The target is a lipocalin-like protein from an unclassified Marinobacter: MTKFIFALTATLLLTACGSSNIEPFLGTWIEVKDNGYEQMTLTVTKDSSDKVNMLHDRIITKTNVTFLVSDEKLVDLRNDQTKFELDGDYLVTVDADPTRYQKK

The starting antibody Fv, with heavy (HC) and light (LC) chains each numbered sequentially: VH: EVQLVESGGGLVQPGGSLRLSCAASGFTLSDLGMHWVRQAPGKGLEWVAYIDPDRGITYYADSVKGRFTISADTSKNTAYLQMNSLRAEDTAVYYCARNPEFDPSKNESVDGLEYWGQGTLVTVSS VL: DIQMTQSPSSLSASVGDRVTITCRASQSVKYYLAWYQQKPGKAPKLLIYSADKLQSGVPSRFSGSRSGTDFTLTISSLQPEDFATYYCQQGYNVPWTFGQGTKVEIK

Co-folded model of the target and the binder:
């Protein structure tokens, strides 16, 4: 099956299969730090076939966010913003001040 | 209702020791943790120490590391700050403050110090 | 350690004024920034957490914002009970650090 066939059916595929492979995201990710301070741990677990839960554990504080998986990106369902993307073996925040995480 | 009550402050000579207590009620210390924050007279706030009793994790400010020890007795729901080798610059009001709690209804911790005690004064003077 | 530089160190204002206090981090603290109000002889009171989230029970005239490493506390219409000292605090890295404070005084 060619990529053009998927593009020609984009209406159905975009709504159902925006490349919702959750497996590369699952597991424990450790913040790559350059200053020797506490590391954030991201624990990513399955929520559904196209969604993951991410527990942000910074030891003293915690936040849990459910993300939609689309095209190697994690999209925050609360505001439709892309918050994370895969970059090789790293998970990287999408912002002006990126943070890199390495799978444990 | 959450309450934090510090005690054990007083006058001590340089090089002396003092133990502060922070009695907690309205939450379980073993489920959360505790911070100590100090304020020298007429000065700003300085974070001092943190304990997570469940994970056995402690952190200290560099200014007190090696001299102060934070601990907890979860059976008494009380945190302690053992202060040794006291110096004049340790003179301050010492507050305990509750560690931020993860609220499952919000899926987050409030990442500031929401609850504070009244403070206890430590004076280090010859 | 992450240095928190707060400005101004003091200001004079009248009831009804819009007051702005700035806090700058020496390096990124992401959104892990809190604002506190402290009155003489009292413990600090949390106003804002996560840079821009209003703590429960705090009047809506208080707001916080972030632009990179610059953080702002705004009081939209100063009230008599708002004359106090204000502190920012980063909670991104240990040691947690506070700004030096901003005293808001009656004009």
């Amino acid at each position: 099956m060619t990529k053009f066939i998927f593009a020609l059916t984009a209406t159905l595929l975009l709504t159902a299969c925006g490349s919702s492979n959750i497996e590369p995201f699952l597991g424990t990710w450790i913040e790559v730090k350059d200053n020797g301070y506490e590391q954030m741990t991201l624990t990513v677990t399955k929520d559904s076939s196209d969604k993951v839960n991410m527990l942000h554990d910074r030891i003293i504080t915690k936040t849990n966010v459910t993300f939609l998986v689309s095209d190697e990106k994690l999209v925050d369902l609360r505001n439709d913003q892309t918050k994370f993307e895969l970059d090789g073996d790293y998970l990287v925040t999408v912002d002006a001040d990126p943070t890199r995480y390495q799978k444990k | 209702e959450v309450q934090l009550v510090e005690s054990g402050g007083g006058l001590v000579q340089p090089g002396g020791s003092l133990r502060l207590s922070c009695a907690a009620s309205g939450f379980t210390l073993s489920d959360l943790g505790m911070h100590w924050v100090r304020q020298a007279p007429g000065k700003g706030l300085e974070w001092v120490a943190y304990i997570d009793p469940d994970r056995g994790i402690t952190y200290y400010a560099d200014s007190v590391k090696g001299r102060f020890t934070i601990s907890a007795d979860t059976s008494k729901n009380t945190a302690y700050l053992q202060m040794n080798s006291l110096r004049a610059e340790d003179t301050a009001v010492y507050y305990c403050a509750r560690n931020p709690e993860f609220d499952p209804s919000k899926n987050e911790s409030v990442d500031g110090l929401e609850y504070w005690g009244q403070g206890t004064l430590v004076t280090v003077s010859s | 350690d992450i240095q928190m530089t707060q400005s101004p160190s003091s200001l004079s204002a009248s009831v009804g004024d819009r007051v702005t206090i700035t806090c700058r981090a020496s390096q990124s603290v992401k959104y892990y920034l809190a604002w506190y109000q402290q009155k003489p002889g009292k413990a600090p009171k949390l106003l804002i957490y996560s840079a821009d989230k209003l703590q429960s029970g705090v009047p809506s005239r208080f707001s916080g914002s972030r632009s990179g490493t610059d953080f702002t506390l705004t009081i939209s219409s100063l009230q008599p009970e708002d004359f106090a000292t204000y502190y920012c605090q980063q909670g991104y890295n240990v040691p947690w650090t506070f700004g030096q404070g901003t005293k808001v005084e009656i004009k």

All structures and outcomes here are computed predictions, and none has been tested experimentally.

## Trial 1: LC Tyr92 to Thr

In the starting design, the first reference, LC Tyr92 hydrogen-bonds to target Glu31, lies against target Arg58 and bonds to it through the backbone. Replacement with Thr is predicted to weaken binding. No reliable pose emerges. Thr probably cannot supply the ring's reach or surface.

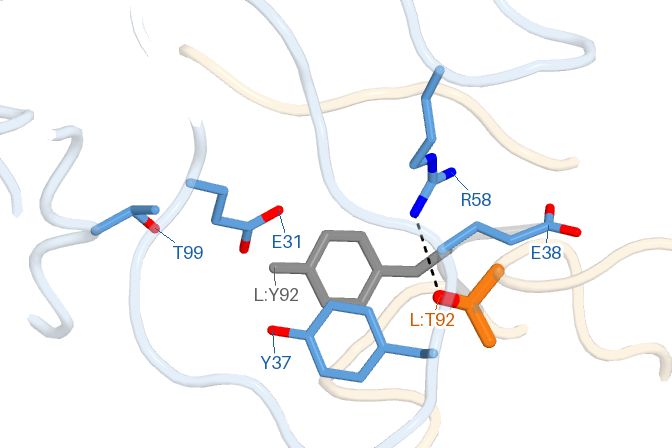
LC Tyr92 (gray) to Thr (orange), with target residues including Glu31 and Arg58 in blue. In every panel, a dashed line is a polar contact in that particular model; the text follows the consensus of the predictions, so the two can differ.

## Trial 2: LC Asn93 to Met

LC Asn93, which hydrogen-bonds to target Lys33, becomes Met. Predicted binding is essentially unchanged, and the reference stands. Met only grazes target Glu38 and Arg58, but a new salt bridge from LC Lys30 to target Asp95 may offset the lost bond.

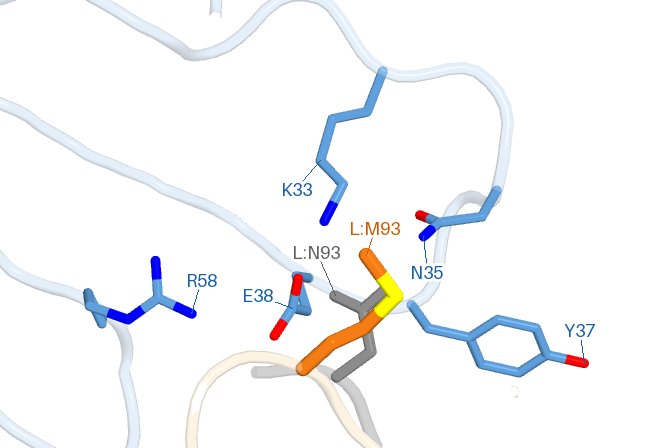
LC Asn93 to Met, with target Lys33, Glu38 and Arg58.

## Trial 3: HC Ser105 to Trp

HC Ser105, in CDR-H3, has no lasting contact with the target. Replacing it with Trp is expected to help, and this design becomes the reference. Trp makes no lasting contact either, but HC Asp111 gains a salt bridge to target Arg58. The bulky ring may act indirectly, by altering the loop's conformation.

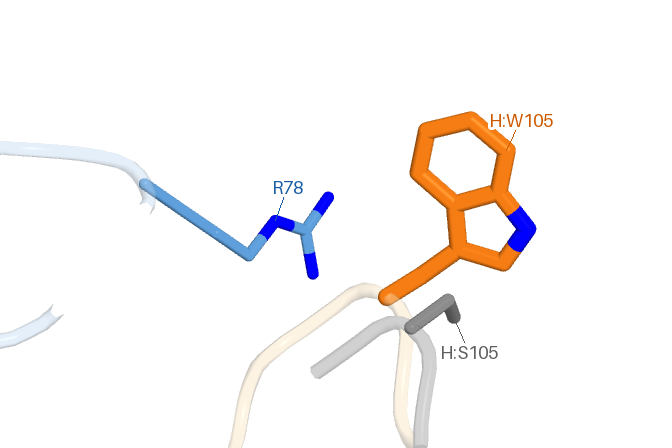
HC Ser105 to Trp near target Arg78, with the old binder overlaid on the new pose.

## Trial 4: HC Pro104 to Tyr

The neighboring HC Pro104, also without a stable target contact, becomes Tyr. Predicted binding is sharply reduced. Tyr finds no partner and the binder moves, losing the salt bridge from HC Asp111 to target Arg58 and a backbone hydrogen bond from LC Asp1 to target Tyr37. Proline restricts the backbone, so it may hold CDR-H3 in shape.

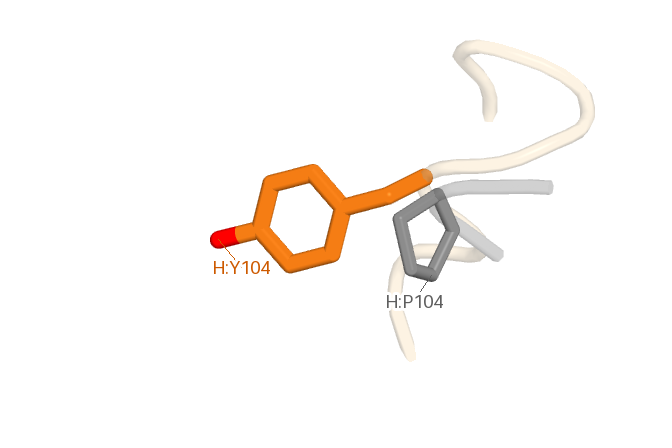
HC Pro104 to Tyr, with the old binder overlaid on the new pose and no target residue nearby.

## Trial 5: HC Tyr59 to Ile and LC Tyr32 to Arg

HC Tyr59, which rests against target Glu38 and Ile59, becomes Ile, while LC Tyr32, which lies against target Arg58, becomes Arg. The pair is predicted to impair binding. The new Ile keeps only the contact with target Ile59, and the new Arg sits near the like charge of Arg58. The pose changes and the HC Asp111 salt bridge disappears. Repulsion and lost packing are both plausible causes, and the trial cannot separate them.

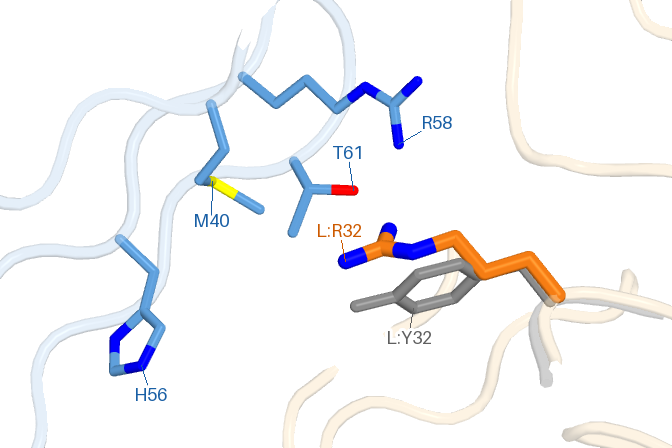
LC Tyr32 to Arg, with target Met40, His56, Arg58 and Thr61.

## Trial 6: HC Asn99 to Lys

HC Asn99, which hydrogen-bonds to the backbone of target Ile60, is replaced with Lys. The variant is a far poorer predicted binder. Lys merely brushes target Thr61 and Lys62, and the displaced binder loses both the HC Asp111 salt bridge and the contact of HC Pro100 with Thr61. A short, neutral amide probably fits against this backbone where a long cation cannot.

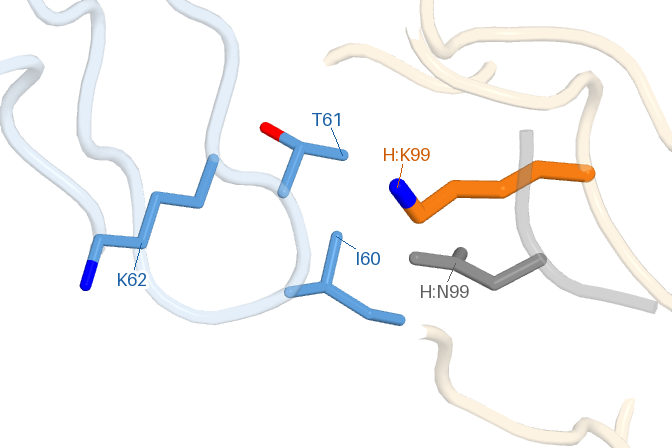
HC Asn99 to Lys with target Ile60, Thr61 and Lys62, the old binder overlaid on the new pose.

## Trial 7: HC Asp111 to Asn

HC Asp111 forms the salt bridge with target Arg58. Replacement with Asn is expected to hurt. Asn only skims target Thr61, and as the pose changes, HC His35 and HC Pro100 lose their contacts with target Ile60 and Thr61, respectively. Since Asn and Asp are similar in size, the negative charge is probably what matters.

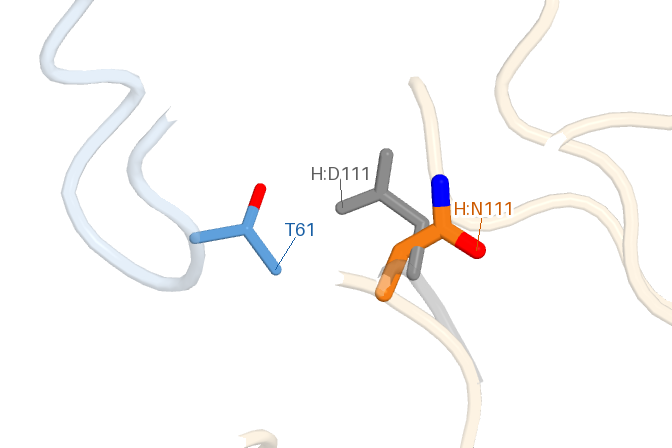
HC Asp111 to Asn near target Thr61, with the old binder overlaid on the new pose.

## Trial 8: HC Trp105 to Asp and HC Gly112 to Ala

HC Trp105 becomes Asp and HC Gly112 becomes Ala; neither original residue touches the target consistently. Together, the replacements are predicted to weaken binding. Neither new residue engages the target. LC Ser28 loses a hydrogen bond to target Asp97, while LC Gly91 and LC Tyr92 gain backbone bonds to target Arg58. These contacts do not reveal which replacement is responsible.

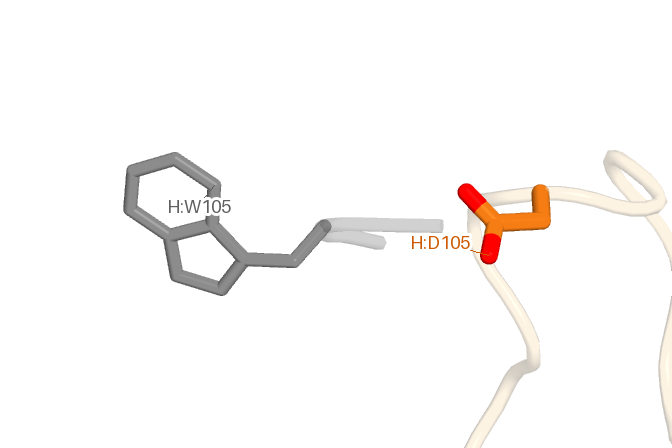
HC Trp105 to Asp, with the old binder overlaid on the new pose and no target residue nearby.

## Trial 9: HC Asn107 to Tyr and HC Glu114 to Ala

HC Asn107, which in the reference hydrogen-bonds to target Asp76, becomes Tyr. HC Glu114, with no persistent target contact, becomes Ala. Predicted binding is greatly reduced. Tyr leans on target Arg78 instead, Ala makes no contact, and the HC Asp111 salt bridge is lost again. Either the added bulk or the removed charge could disturb CDR-H3.

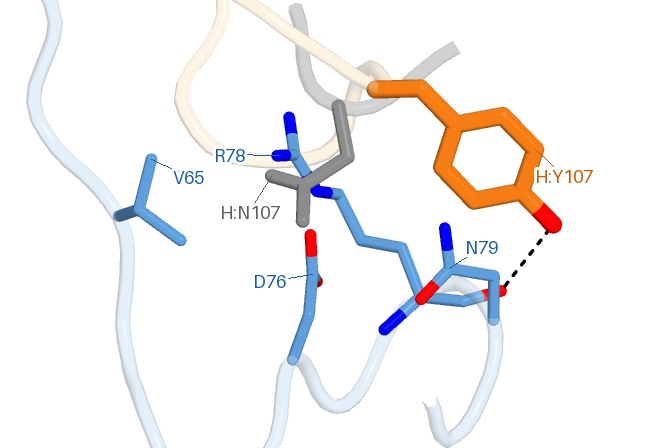
HC Asn107 to Tyr, with target Val65, Asp76, Arg78 and Asn79.

## Trial 10: HC Asn107 to Ser and HC Val110 to Pro

HC Asn107, the partner of target Asp76, now becomes Ser, and HC Val110, which lacks a regular contact, becomes Pro. The result is a better predicted binder and the new reference. Ser lightly touches target Arg78, and Pro grazes target Arg58, Thr61 and Thr63. The bond to Asp76 thus appears dispensable. A smaller side chain or a stiffer loop may improve the fit, but neither replacement is tested alone.

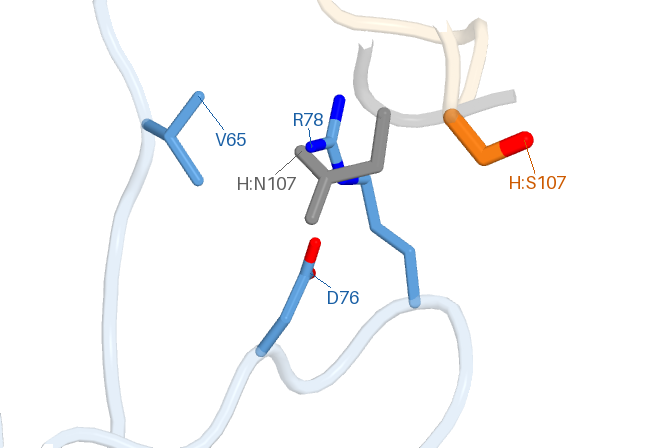
HC Asn107 to Ser, with target Val65, Asp76 and Arg78.

## Trial 11: LC Tyr32 to Ser and LC Tyr92 to Phe

LC Tyr32, now against target Met40 and Arg58, becomes Ser. LC Tyr92, which hydrogen-bonds to target Glu31 and contacts Lys33 and Met40, becomes Phe. The combination is expected to hurt badly. No dependable pose is found. Losing a ring at one position and a hydroxyl at the other probably undermines this patch, although their shares are unknown.

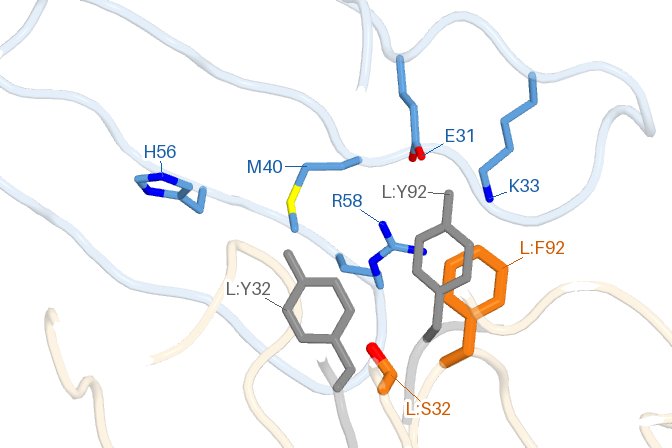
LC Tyr32 to Ser and LC Tyr92 to Phe, with target Glu31, Lys33, Met40 and Arg58.

## Trial 12: LC Lys53 to Thr

LC Lys53, in CDR-L2, makes no sustained contact with the target. Changing it to Thr is predicted to impair binding. Thr makes none either; LC Tyr31 loses touch with target Asp95, while HC Ser107 gains a hydrogen bond to target Arg78. The contacts offer no clear explanation.

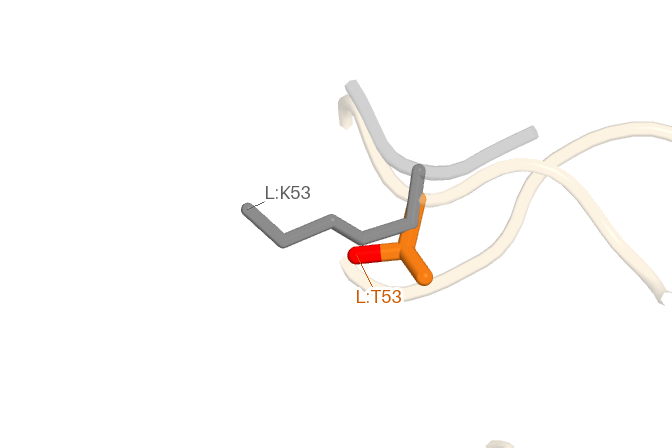
LC Lys53 to Thr, with no target residue close enough to show.

## Trial 13: LC Ser28 to His

LC Ser28, which hydrogen-bonds to target Asp97, becomes His. Predicted binding is reduced. His makes a hydrogen bond to the same residue, so the contacts do not account for the decline, though the larger ring may be harder to accommodate.

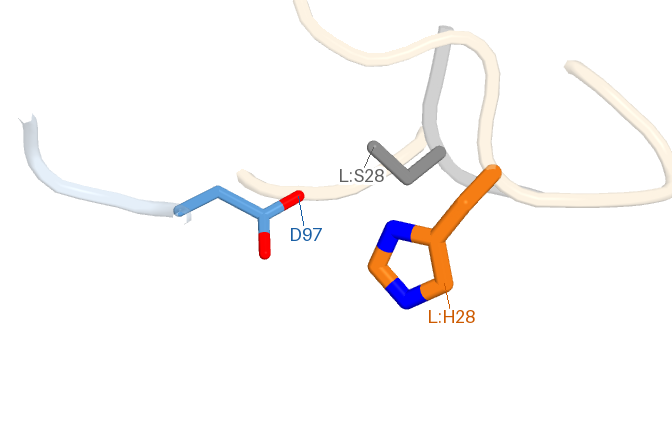
LC Ser28 to His, with target Asp97.

## Trial 14: HC Tyr59 to Phe

HC Tyr59, still against target Glu38 and Ile59, loses its hydroxyl on replacement with Phe. This is predicted to weaken binding. Like Ile in trial 5, Phe touches target Ile59 but not Glu38. Elsewhere, LC Trp96 parts from target Thr61, and HC Lys106 loses a backbone bond to target Arg78. The hydroxyl probably gives Tyr the reach and polarity to meet Glu38.

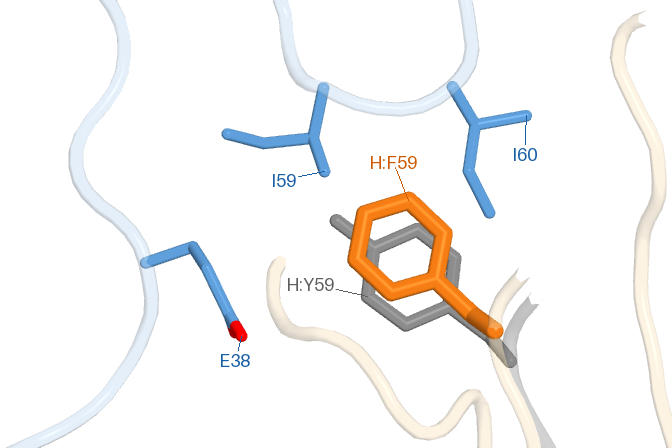
HC Tyr59 to Phe, with target Glu38, Ile59 and Ile60.

## Trial 15: HC Gly112 to Ala

HC Gly112, without a stable target contact, becomes Ala, this time alone. Predicted binding is improved, and the replacement is kept. Ala does not engage the target, but the adjacent HC Asp111 gains a hydrogen bond to target Thr61, and LC Ile2 meets target Tyr37. The less flexible Ala may steady the loop. This points to HC Trp105 to Asp as the liability in trial 8, although the reference has since changed.

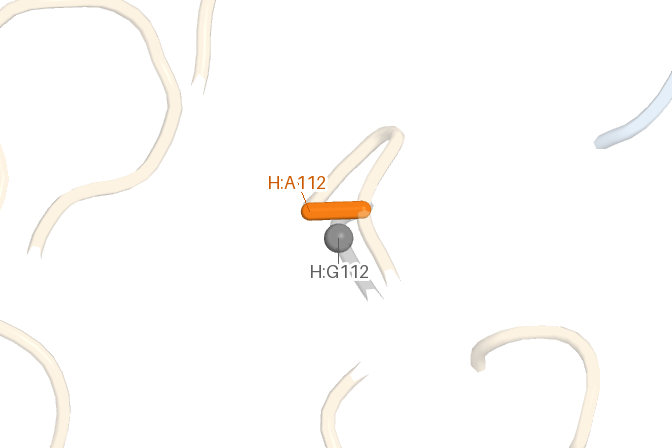
HC Gly112 to Ala, with no target residue close enough to show.

## What the target wants

The best design carries HC Ser105 to Trp, Asn107 to Ser, Val110 to Pro and Gly112 to Ala, all in CDR-H3. It is a far better predicted binder than the start, with a confidently modelled interface.

Its sequence is: VH: EVQLVESGGGLVQPGGSLRLSCAASGFTLSDLGMHWVRQAPGKGLEWVAYIDPDRGITYYADSVKGRFTISADTSKNTAYLQMNSLRAEDTAVYYCARNPEFDPWKSESPDALEYWGQGTLVTVSS VL: DIQMTQSPSSLSASVGDRVTITCRASQSVKYYLAWYQQKPGKAPKLLIYSADKLQSGVPSRFSGSRSGTDFTLTISSLQPEDFATYYCQQGYNVPWTFGQGTKVEIK

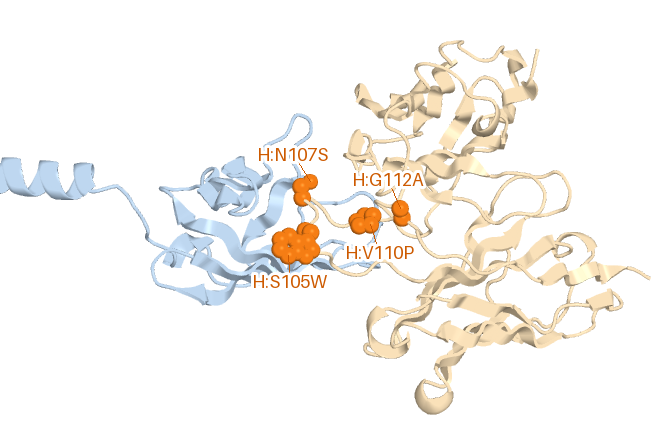
The final complex, with the target pale blue, the binder pale orange and side chains that differ from the start as orange spheres.

The predictions favor a binder that surrounds the target loop from Arg58 to Thr61. Arg58 suits a carboxylate at HC Asp111 and an aromatic neighbor at LC Tyr32. The Ile60 backbone suits the short amide of HC Asn99, while HC His35, HC Tyr50, LC Val94 and LC Trp96, none varied here, cover target Ile60. Tyrosine is preferred at LC 92, facing target Glu31, and at HC 59, beside target Ile59. Target Asp97 takes a small hydrogen-bonding partner, LC Ser28, and salt bridges from LC Lys30 and LC Arg66.

Within CDR-H3, the predictions favor residues that seem to shape the loop: HC Pro104, Trp105 and Ala112, and the pairing of HC Ser107 with Pro110. They argue against neutralizing HC Asp111, putting Lys at HC 99 or trimming the interface tyrosines, and more tentatively against a positive charge beside target Arg58. Even residues with no lasting contact, such as LC Lys53, cannot be assumed free to change.